Target, enoyl-CoA hydratase from leotiomyceta: MGHYDGALFGTNPPFNESYTEELFTKNRAIVGMLKSLPTILIADINGQATGSGNEFLVQCDMAFSGPNTILGAPEVAVGGVHGNGGIQHLVRLIGIQRTAEYMLTSSGIDALTAAEIGWVNRMYRSEVKLRRAVDEIAGRIALFPAAGLNGTKAMIREFSAPPSTVEADIATIFRLEAGEKAPDAEYLRISKNQSRQFELGVPDNMVEIWE

Starting minibinder: MSEFSANDRPPLTITIDGDNIVVNIRGVEFLADKEDQDRVYDLLRRIRDGEDIDDLIGESPIRIRR

In silico complex, binder last:
């Protein structure tokens, strides 16, 4: 399963220019709604969320992990950027220096480390425990009046990245795609190898992938 | 003190399961595989626009959570 491609929940052939632009527009529209949704978004994950999946994850209201989670961003390794507000939200979660480590090395982070540094709220030791905990949290929130919940969310989200910052990410992505790219065959090889490494649970080493 | 209204906007639980996203609303699961981003977008857009959750649940396929 490919977890780092440019599609937020779909197929990944980033070589077709019109298909790629369509995917980025859909991904932007999806993540652009999250901070103002009139409900609380709780992510749970016990697998891989890289690239657009991580962009989505870090813009939920809260996130919880099982033990098998790998997060990360492959974009720099293929000449792109982790966009659509991903970097800006990650900096707010874990700080500038840790964000730089993972974003500039394309390294994956394991579940325990992600929880320890605040990339996700907490790790649970099994998928069953994860699901039970998330269901209990959602059930507790569901007891509370919607007006107070949405008001509190809006106050928290004052510290999210502003929309103008997300638009600047898109402009940067298009400039990089227009002026700097790996050859199509090389991009496919790198994308395929990184997805395979994430699927097999092998630690990500982008130097080996480039070879 | 005014009467509290019941929460008619229950939380969304979003499970990332490989290439798939499962959106859970009040126990009803909506599966969107990686080829079906439009389904996720439409669901979120309708929630943003204030559509009644009961209507959304009644129109969508129901999948038993594992």
């Amino acid at each position: 399963m490919g977890h780092y491609d440019g599609a937020l929940f779909g197929t990944n052939p980033p070589f077709n220019e019109s298909y790629t632009e369509e995917l980025f527009t859909k991904n932007r529209a999806i993540v652009g709604m999250l901070k103002s949704l009139p409900t609380i978004l709780i992510a749970d994950i016990n697998g891989q969320a890289t690239g657009s999946g991580n962009e989505f994850l870090v813009q939920c209201d809260m996130a919880f992990s099982g033990p098998n989670t790998i997060l990360g961003a492959p974009e720099v390794a293929v000449g792109g950027v982790h966009g659509n507000g991903g970097i800006q939200h990650l900096v707010r979660l874990i700080g500038i220096q840790r964000t730089a480590e993972y974003m500039l090395t394309s390294s994956g982070i394991d579940a325990l480390t992600a929880a320890e540094i605040g990339w996700v709220n907490r790790m649970y030791r099994s998928e069953v425990k994860l699901r039970r905990a998330v269901d209990e949290i959602a059930g507790r929130i569901a007891l509370f009046p919607a007006a107070g919940l949405n008001g509190t969310k809006a106050m928290i989200r004052e510290f999210s990245a502003p929309p103008s910052t997300v638009e600047a990410d898109i402009a940067t992505i298009f400039r990089l795609e227009a002026g700097e790219k790996a050859p199509d065959a090389e991009y496919l090889r790198i994308s395929k190898n990184q997805s395979r490494q994430f699927e097999l649970g092998v630690p990500d080493n982008m130097v080996e992938i480039w070879e | 003190m005014s009467e509290f209204s019941a929460n008619d906007r229950p939380p969304l639980t979003i499970t990332i399961d490989g290439d798939n996203i499962v959106v859970n609303i009040r126990g009803v699961e909506f599966l969107a595989d990686k080829e079906d981003q439009d389904r996720v977008y439409d669901l979120l857009r309708r929630i943003r626009d204030g559509e009644d959750i009961d209507d959304l649940i009644g129109e969508s396929p129901i999948r038993i959570r594992r």

All structures, and every judgement of whether a change strengthened, weakened or maintained binding, were computed rather than measured.

## L44M+I47T

The L44M+I47T variant was a poorer predicted binder than the starting design. In the binder's helix, Leu44 had packed against target Met33, and Ile47 against target Leu37. The variant could not be placed reliably, so neither swap could be singled out.

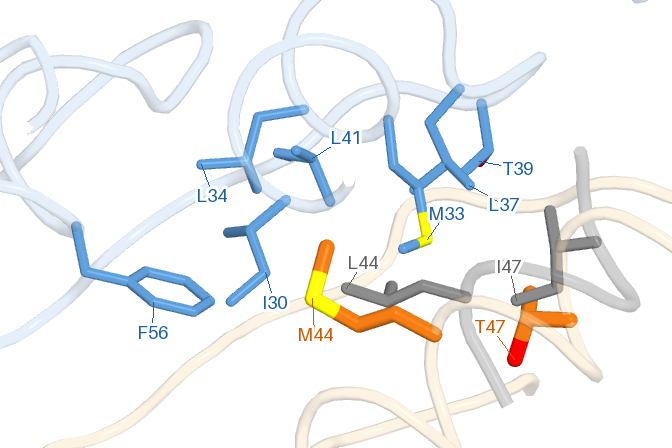
L44M+I47T near target Met33 and Leu37, with old side chains gray, new ones orange and target residues blue. Throughout, dashed lines are the polar contacts of just the one model drawn; the description keeps to bonds found in a majority of the models.

## D19M

D19M was predicted to be tolerated, ranking about level with the starting design, and was not kept. This binder loop residue traded contact with target Met1 for His3, while the binder's contacts with target Phe9 disappeared.

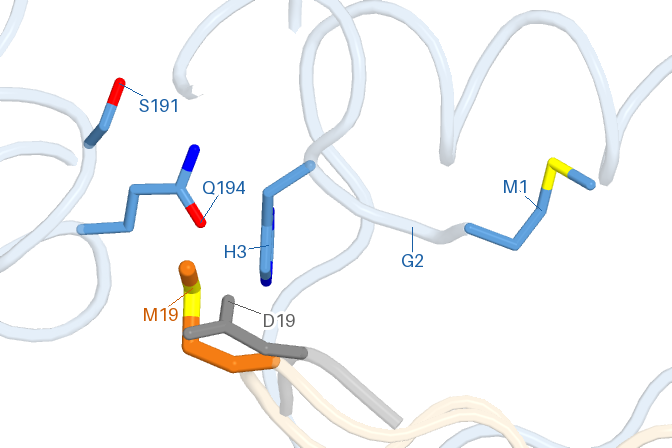
D19M beside target Met1, Gly2 and His3.

## T13I+T15S

T13I+T15S was expected to enhance affinity and became the current lead. Both swaps lay in the binder's first strand, which paired with target Ile40 to Asp44. Thr13 had touched target Val134, and the larger, nonpolar Ile13 also reached Ala138, plausibly covering that hydrophobic patch better. Ser15 kept threonine's hydrogen bond to target Asp44 but lost the one to Arg131. Neither swap was tested alone.

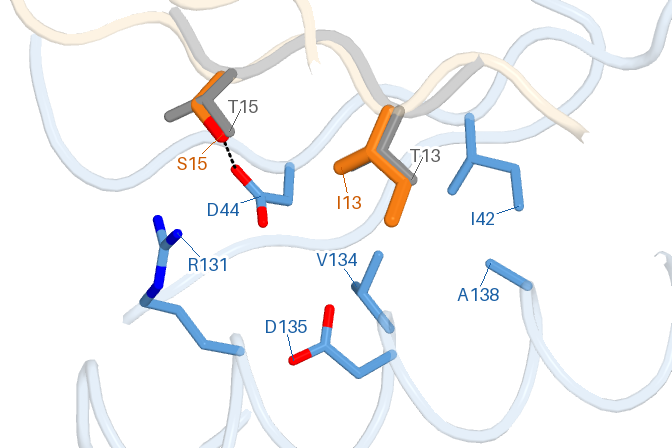
T13I+T15S with target Asp44, Arg131, Val134 and Ala138.

## Y41E+R48I

Y41E+R48I, in the binder's helix, ranked worse than the current lead. Tyr41 had covered target Ala29, Ile30 and Met33, whereas Glu41 touched only Ile30. Ile48 kept arginine's contact with target Met33 and added Ser36 and Leu37. Replacing an aromatic ring with a charge on a nonpolar surface may have outweighed that gain.

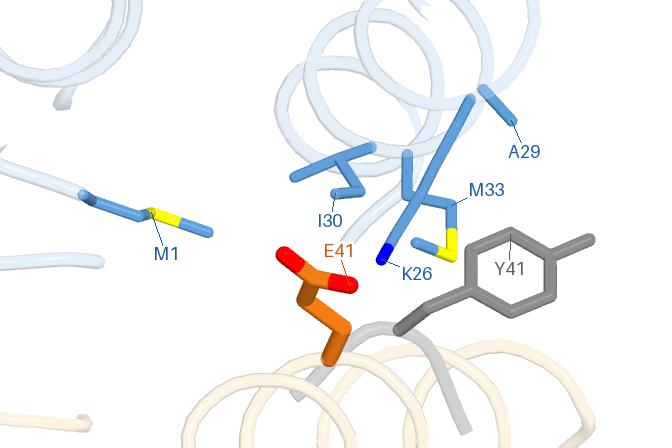
Y41E against target Ala29, Ile30 and Met33.

## S15P+R45A

S15P+R45A was predicted to be severely damaging, and no dependable binding geometry emerged. Binder Ser15 had hydrogen-bonded to target Asp44, while binder Arg45 only grazed target Met33. Proline was the likelier cause, since it lacks both a hydroxyl and a backbone NH and tends to disrupt strands.

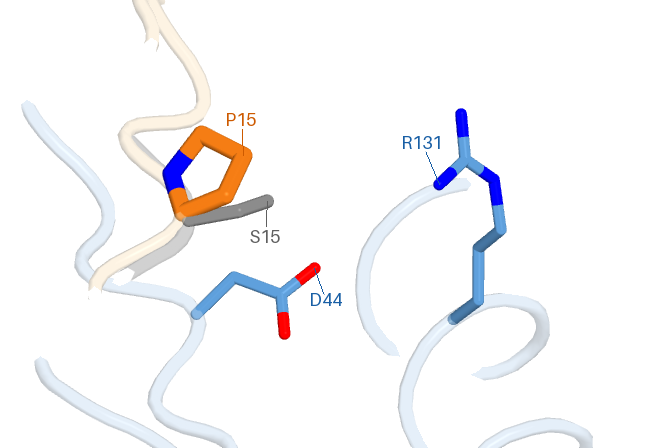
S15P near target Asp44 and Arg131.

## L12E

L12E gave a poorer predicted binder, with an uncertain placement on the target. Binder Leu12 had packed against target Thr39 and Leu41 while its backbone bonded to Ile40 and Ile42. Burying a carboxylate in this largely nonpolar site was probably costly.

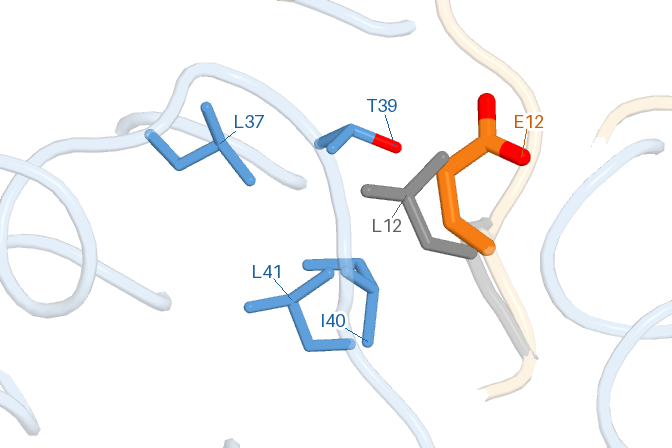
L12E among target Leu37, Thr39, Ile40 and Leu41.

## K34I

K34I was predicted to be advantageous, and this variant took over as the current lead. Lys34, in a binder loop, had held no consistent contact in the previous lead. Ile34 packed against target Ser52 and Phe56, and binder Leu44 also reached Phe56. A compact hydrophobic side chain apparently suited this aromatic surface better than a flexible, charged one.

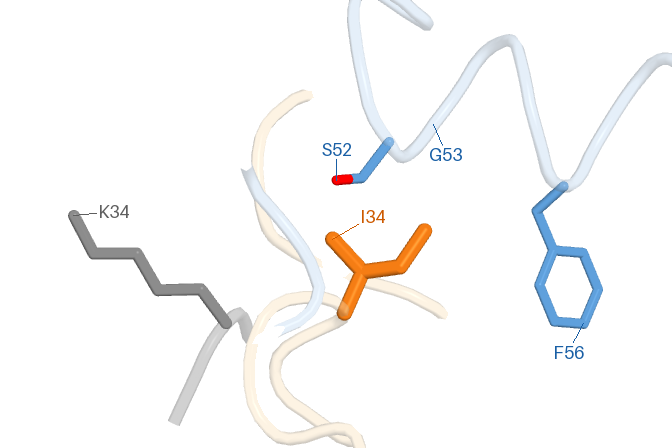
K34I with target Ser52, Gly53 and Phe56, the old binder overlaid on the new pose.

## L12K+L44M

L12K+L44M was expected to reduce affinity. Binder Lys12 preserved the strand pairing and the contact with target Leu41, but lost Thr39. Binder Met44 still met target Met33, but no longer Phe56. Both swaps gave up packing, so either could have contributed.

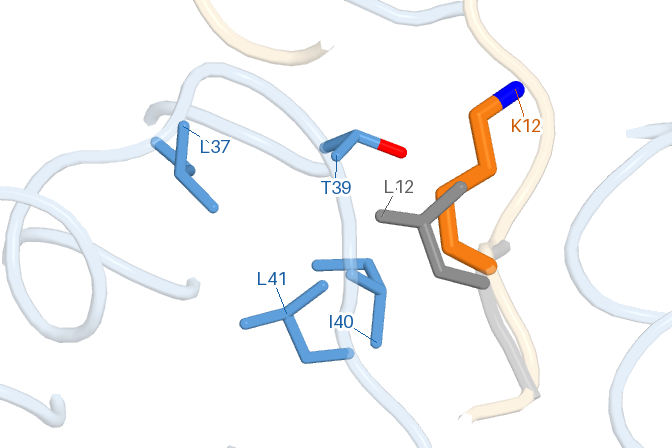
L12K beside target Thr39, Ile40 and Leu41.

## F4L+L12A

The F4L+L12A variant ranked worse than the current lead. Neither phenylalanine nor leucine at binder position 4 made lasting contact. Binder Ala12 kept its backbone bonds but was too short to reach target Thr39 and Leu41, and binder Arg9 and Pro10 lost their bonds to Thr39. This suggested that position 12 needed side-chain bulk as well as strand pairing.

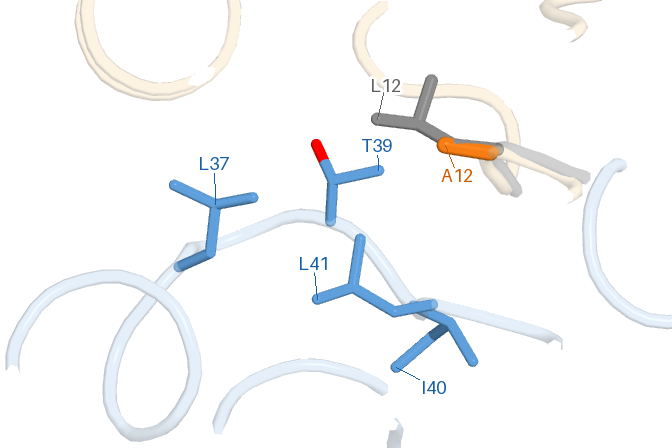
L12A facing target Thr39, Ile40 and Leu41.

## I34R

I34R was predicted to be damaging. Binder Arg34 hydrogen-bonded to target Tyr19 instead of packing against Ser52 and Phe56, and binder Ile21 and Leu44 also lost Phe56. As with lysine, a long, positive side chain seemed a poor substitute for hydrophobic contact here.

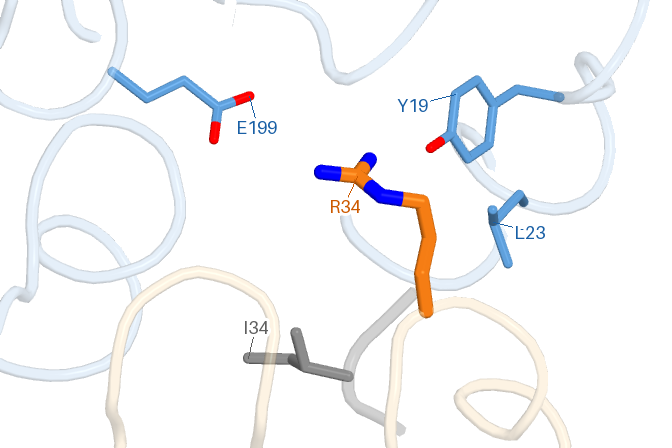
I34R with target Tyr19, Leu23 and Glu199, the old binder superimposed on the new pose.

## I13V+D38Y

I13V+D38Y produced a much poorer predicted binder. Binder Ile13 had touched target Asp44, Val134 and Ala138, and the shorter valine retained only Val134. In the binder's helix, Tyr38 rested against target Lys26 but could not replace aspartate's salt bridge to it. Either loss, or both, could have explained the drop.

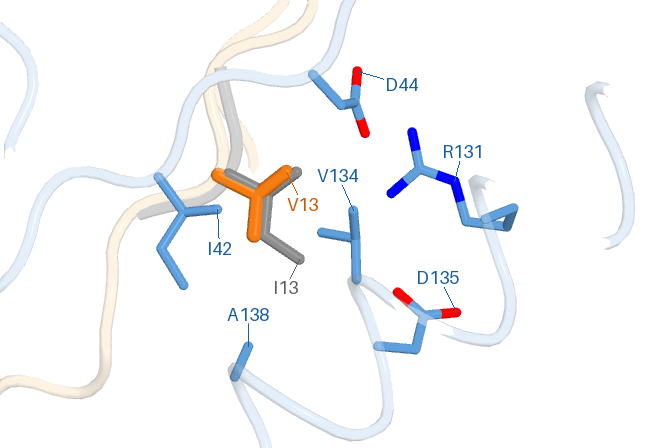
I13V near target Asp44, Val134 and Ala138.

## R9H+Q37F

R9H+Q37F left predicted affinity about unchanged and was not adopted. In the binder's loop, His9 kept the backbone bond to target Thr39 but lost Pro38. In its helix, Phe37 extended glutamine's contact with target Ile30 to Leu23 and Asn27, while binder Leu44 left target Phe56. Gains and losses may have cancelled.

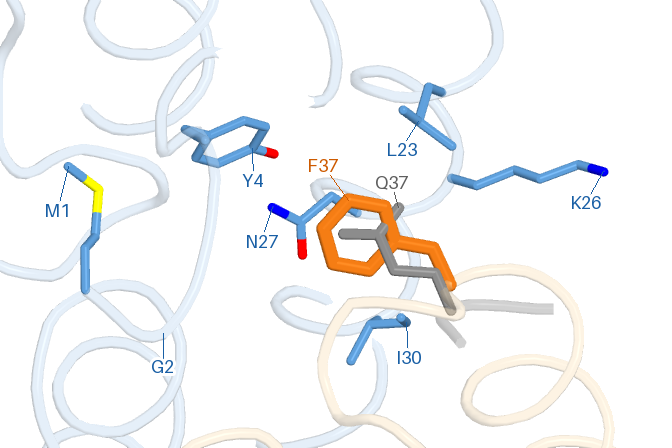
Q37F against target Leu23, Asn27 and Ile30.

## I13S+S15N

I13S+S15N ranked far worse than the current lead. Binder Ser13 merely brushed target Ile42 and Val134, giving up isoleucine's packing. Binder Asn15 bonded to both the backbone and side chain of target Asp44, but neighbouring binder Ile16 lost target Ile45, Ala49 and Phe56. The added hydrogen bonding apparently could not repay the lost nonpolar contact.

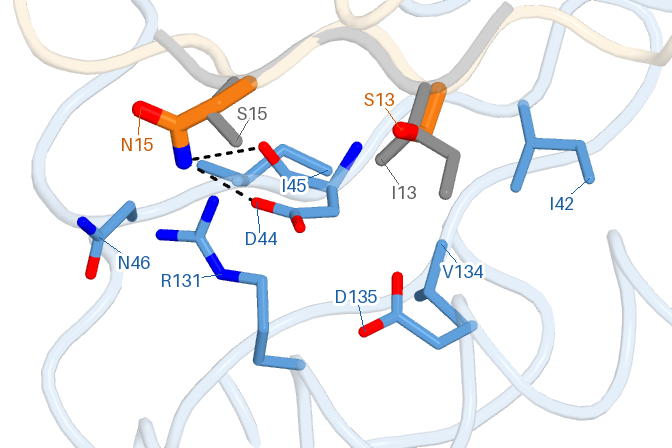
I13S+S15N with target Ile42, Asp44 and Val134.

## L12I+I47V

L12I+I47V made a better predicted binder and became the current lead. Binder Ile12 kept leucine's packing on target Thr39 and Leu41 and its backbone bonds, while binder position 47 had no stable contact before or after. Further along the strand, Ser15 gained a bond to target Arg131 and Ile16 a backbone bond to target Asp44, though other contacts were lost. Isoleucine's preference for strands may have helped, but the contacts did not clearly explain the gain.

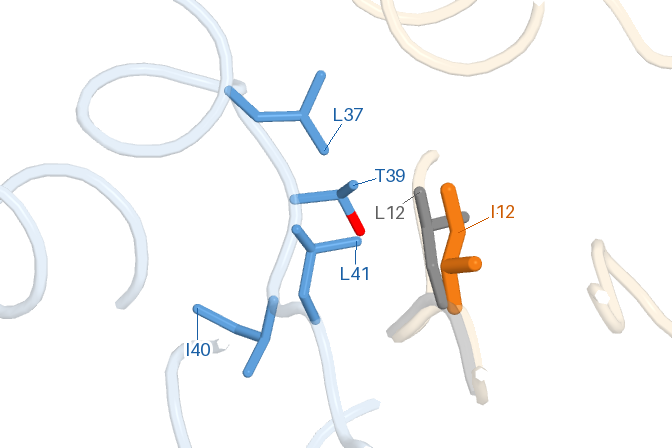
L12I beside target Thr39, Ile40 and Leu41.

## E35D+Y41W

E35D+Y41W was expected to reduce affinity. Binder loop position 35 made no persistent contact with either side chain. Binder Tyr41 had spanned target Ile30, Met33 and Phe56, but Trp41 touched only Ile30, suggesting that the larger ring fitted poorly. Binder Ser15 also lost its bonds to target Asp44 and Arg131.

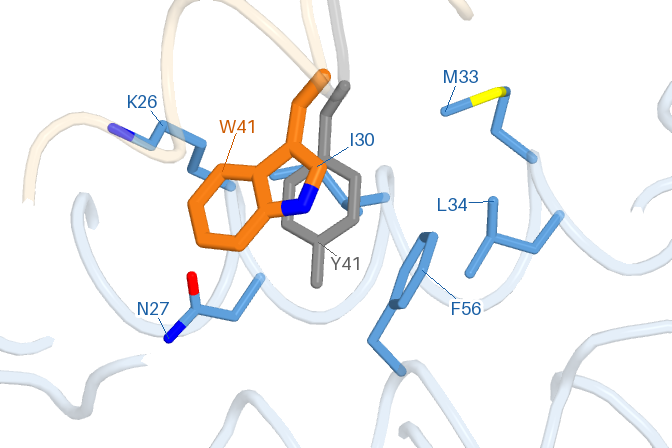
Y41W near target Ile30, Met33 and Phe56.

## P11W

P11W ranked worse than the current lead. Just before the binder's first strand, Pro11 had nestled among target Ile40, Ile42, Ala138, Ile141 and Ala142. Trp11 formed hydrogen bonds to Thr39 and Ala138 but packed only against Ala138, while binder Pro10 took over Ile141 and Ala142. Tryptophan was probably too large for the pocket.

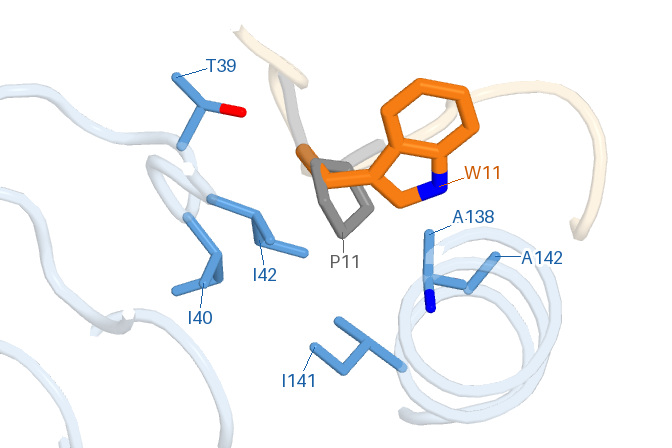
P11W with target Ile40, Ile42, Ala138, Ile141 and Ala142.

## The best design

The best design carried L12I+T13I+T15S+K34I+I47V, had a confidently modelled interface and ranked far better than the start.

Final sequence: MSEFSANDRPPIIISIDGDNIVVNIRGVEFLADIEDQDRVYDLLRRVRDGEDIDDLIGESPIRIRR

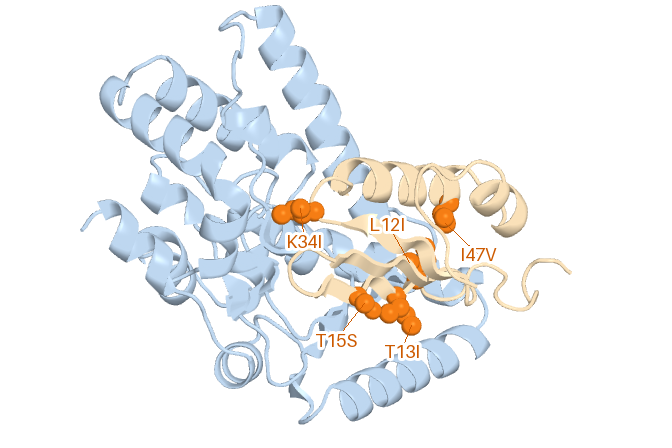
The final complex, with the target pale blue, the binder pale orange and side chains that differ from the start as orange spheres.

## What the predictions favored

The predictions favored a binder strand paired with target Ile40 to Asn46, with hydrophobic side chains on both faces. Binder Pro11 filled the pocket by target Ile141, Ile12 or Leu12 covered target Thr39 and Leu41, and Ile13 reached target Val134 and Ala138. A small hydroxyl at binder position 15 bonded to target Asp44 and Arg131.

Beyond the strand, they favored isoleucine at binder position 34, with Tyr41 and Leu44 over target Met33 and Phe56, and Asp38 opposite target Lys26. The evidence for these three helix residues came only from paired swaps.

The clearest things to avoid in the binder were tryptophan at 11, glutamate at 12 and long, positive side chains at 34. Paired swaps also argued against lysine or alanine at 12, smaller residues at 13, proline at 15, glutamate or tryptophan at 41 and methionine at 44.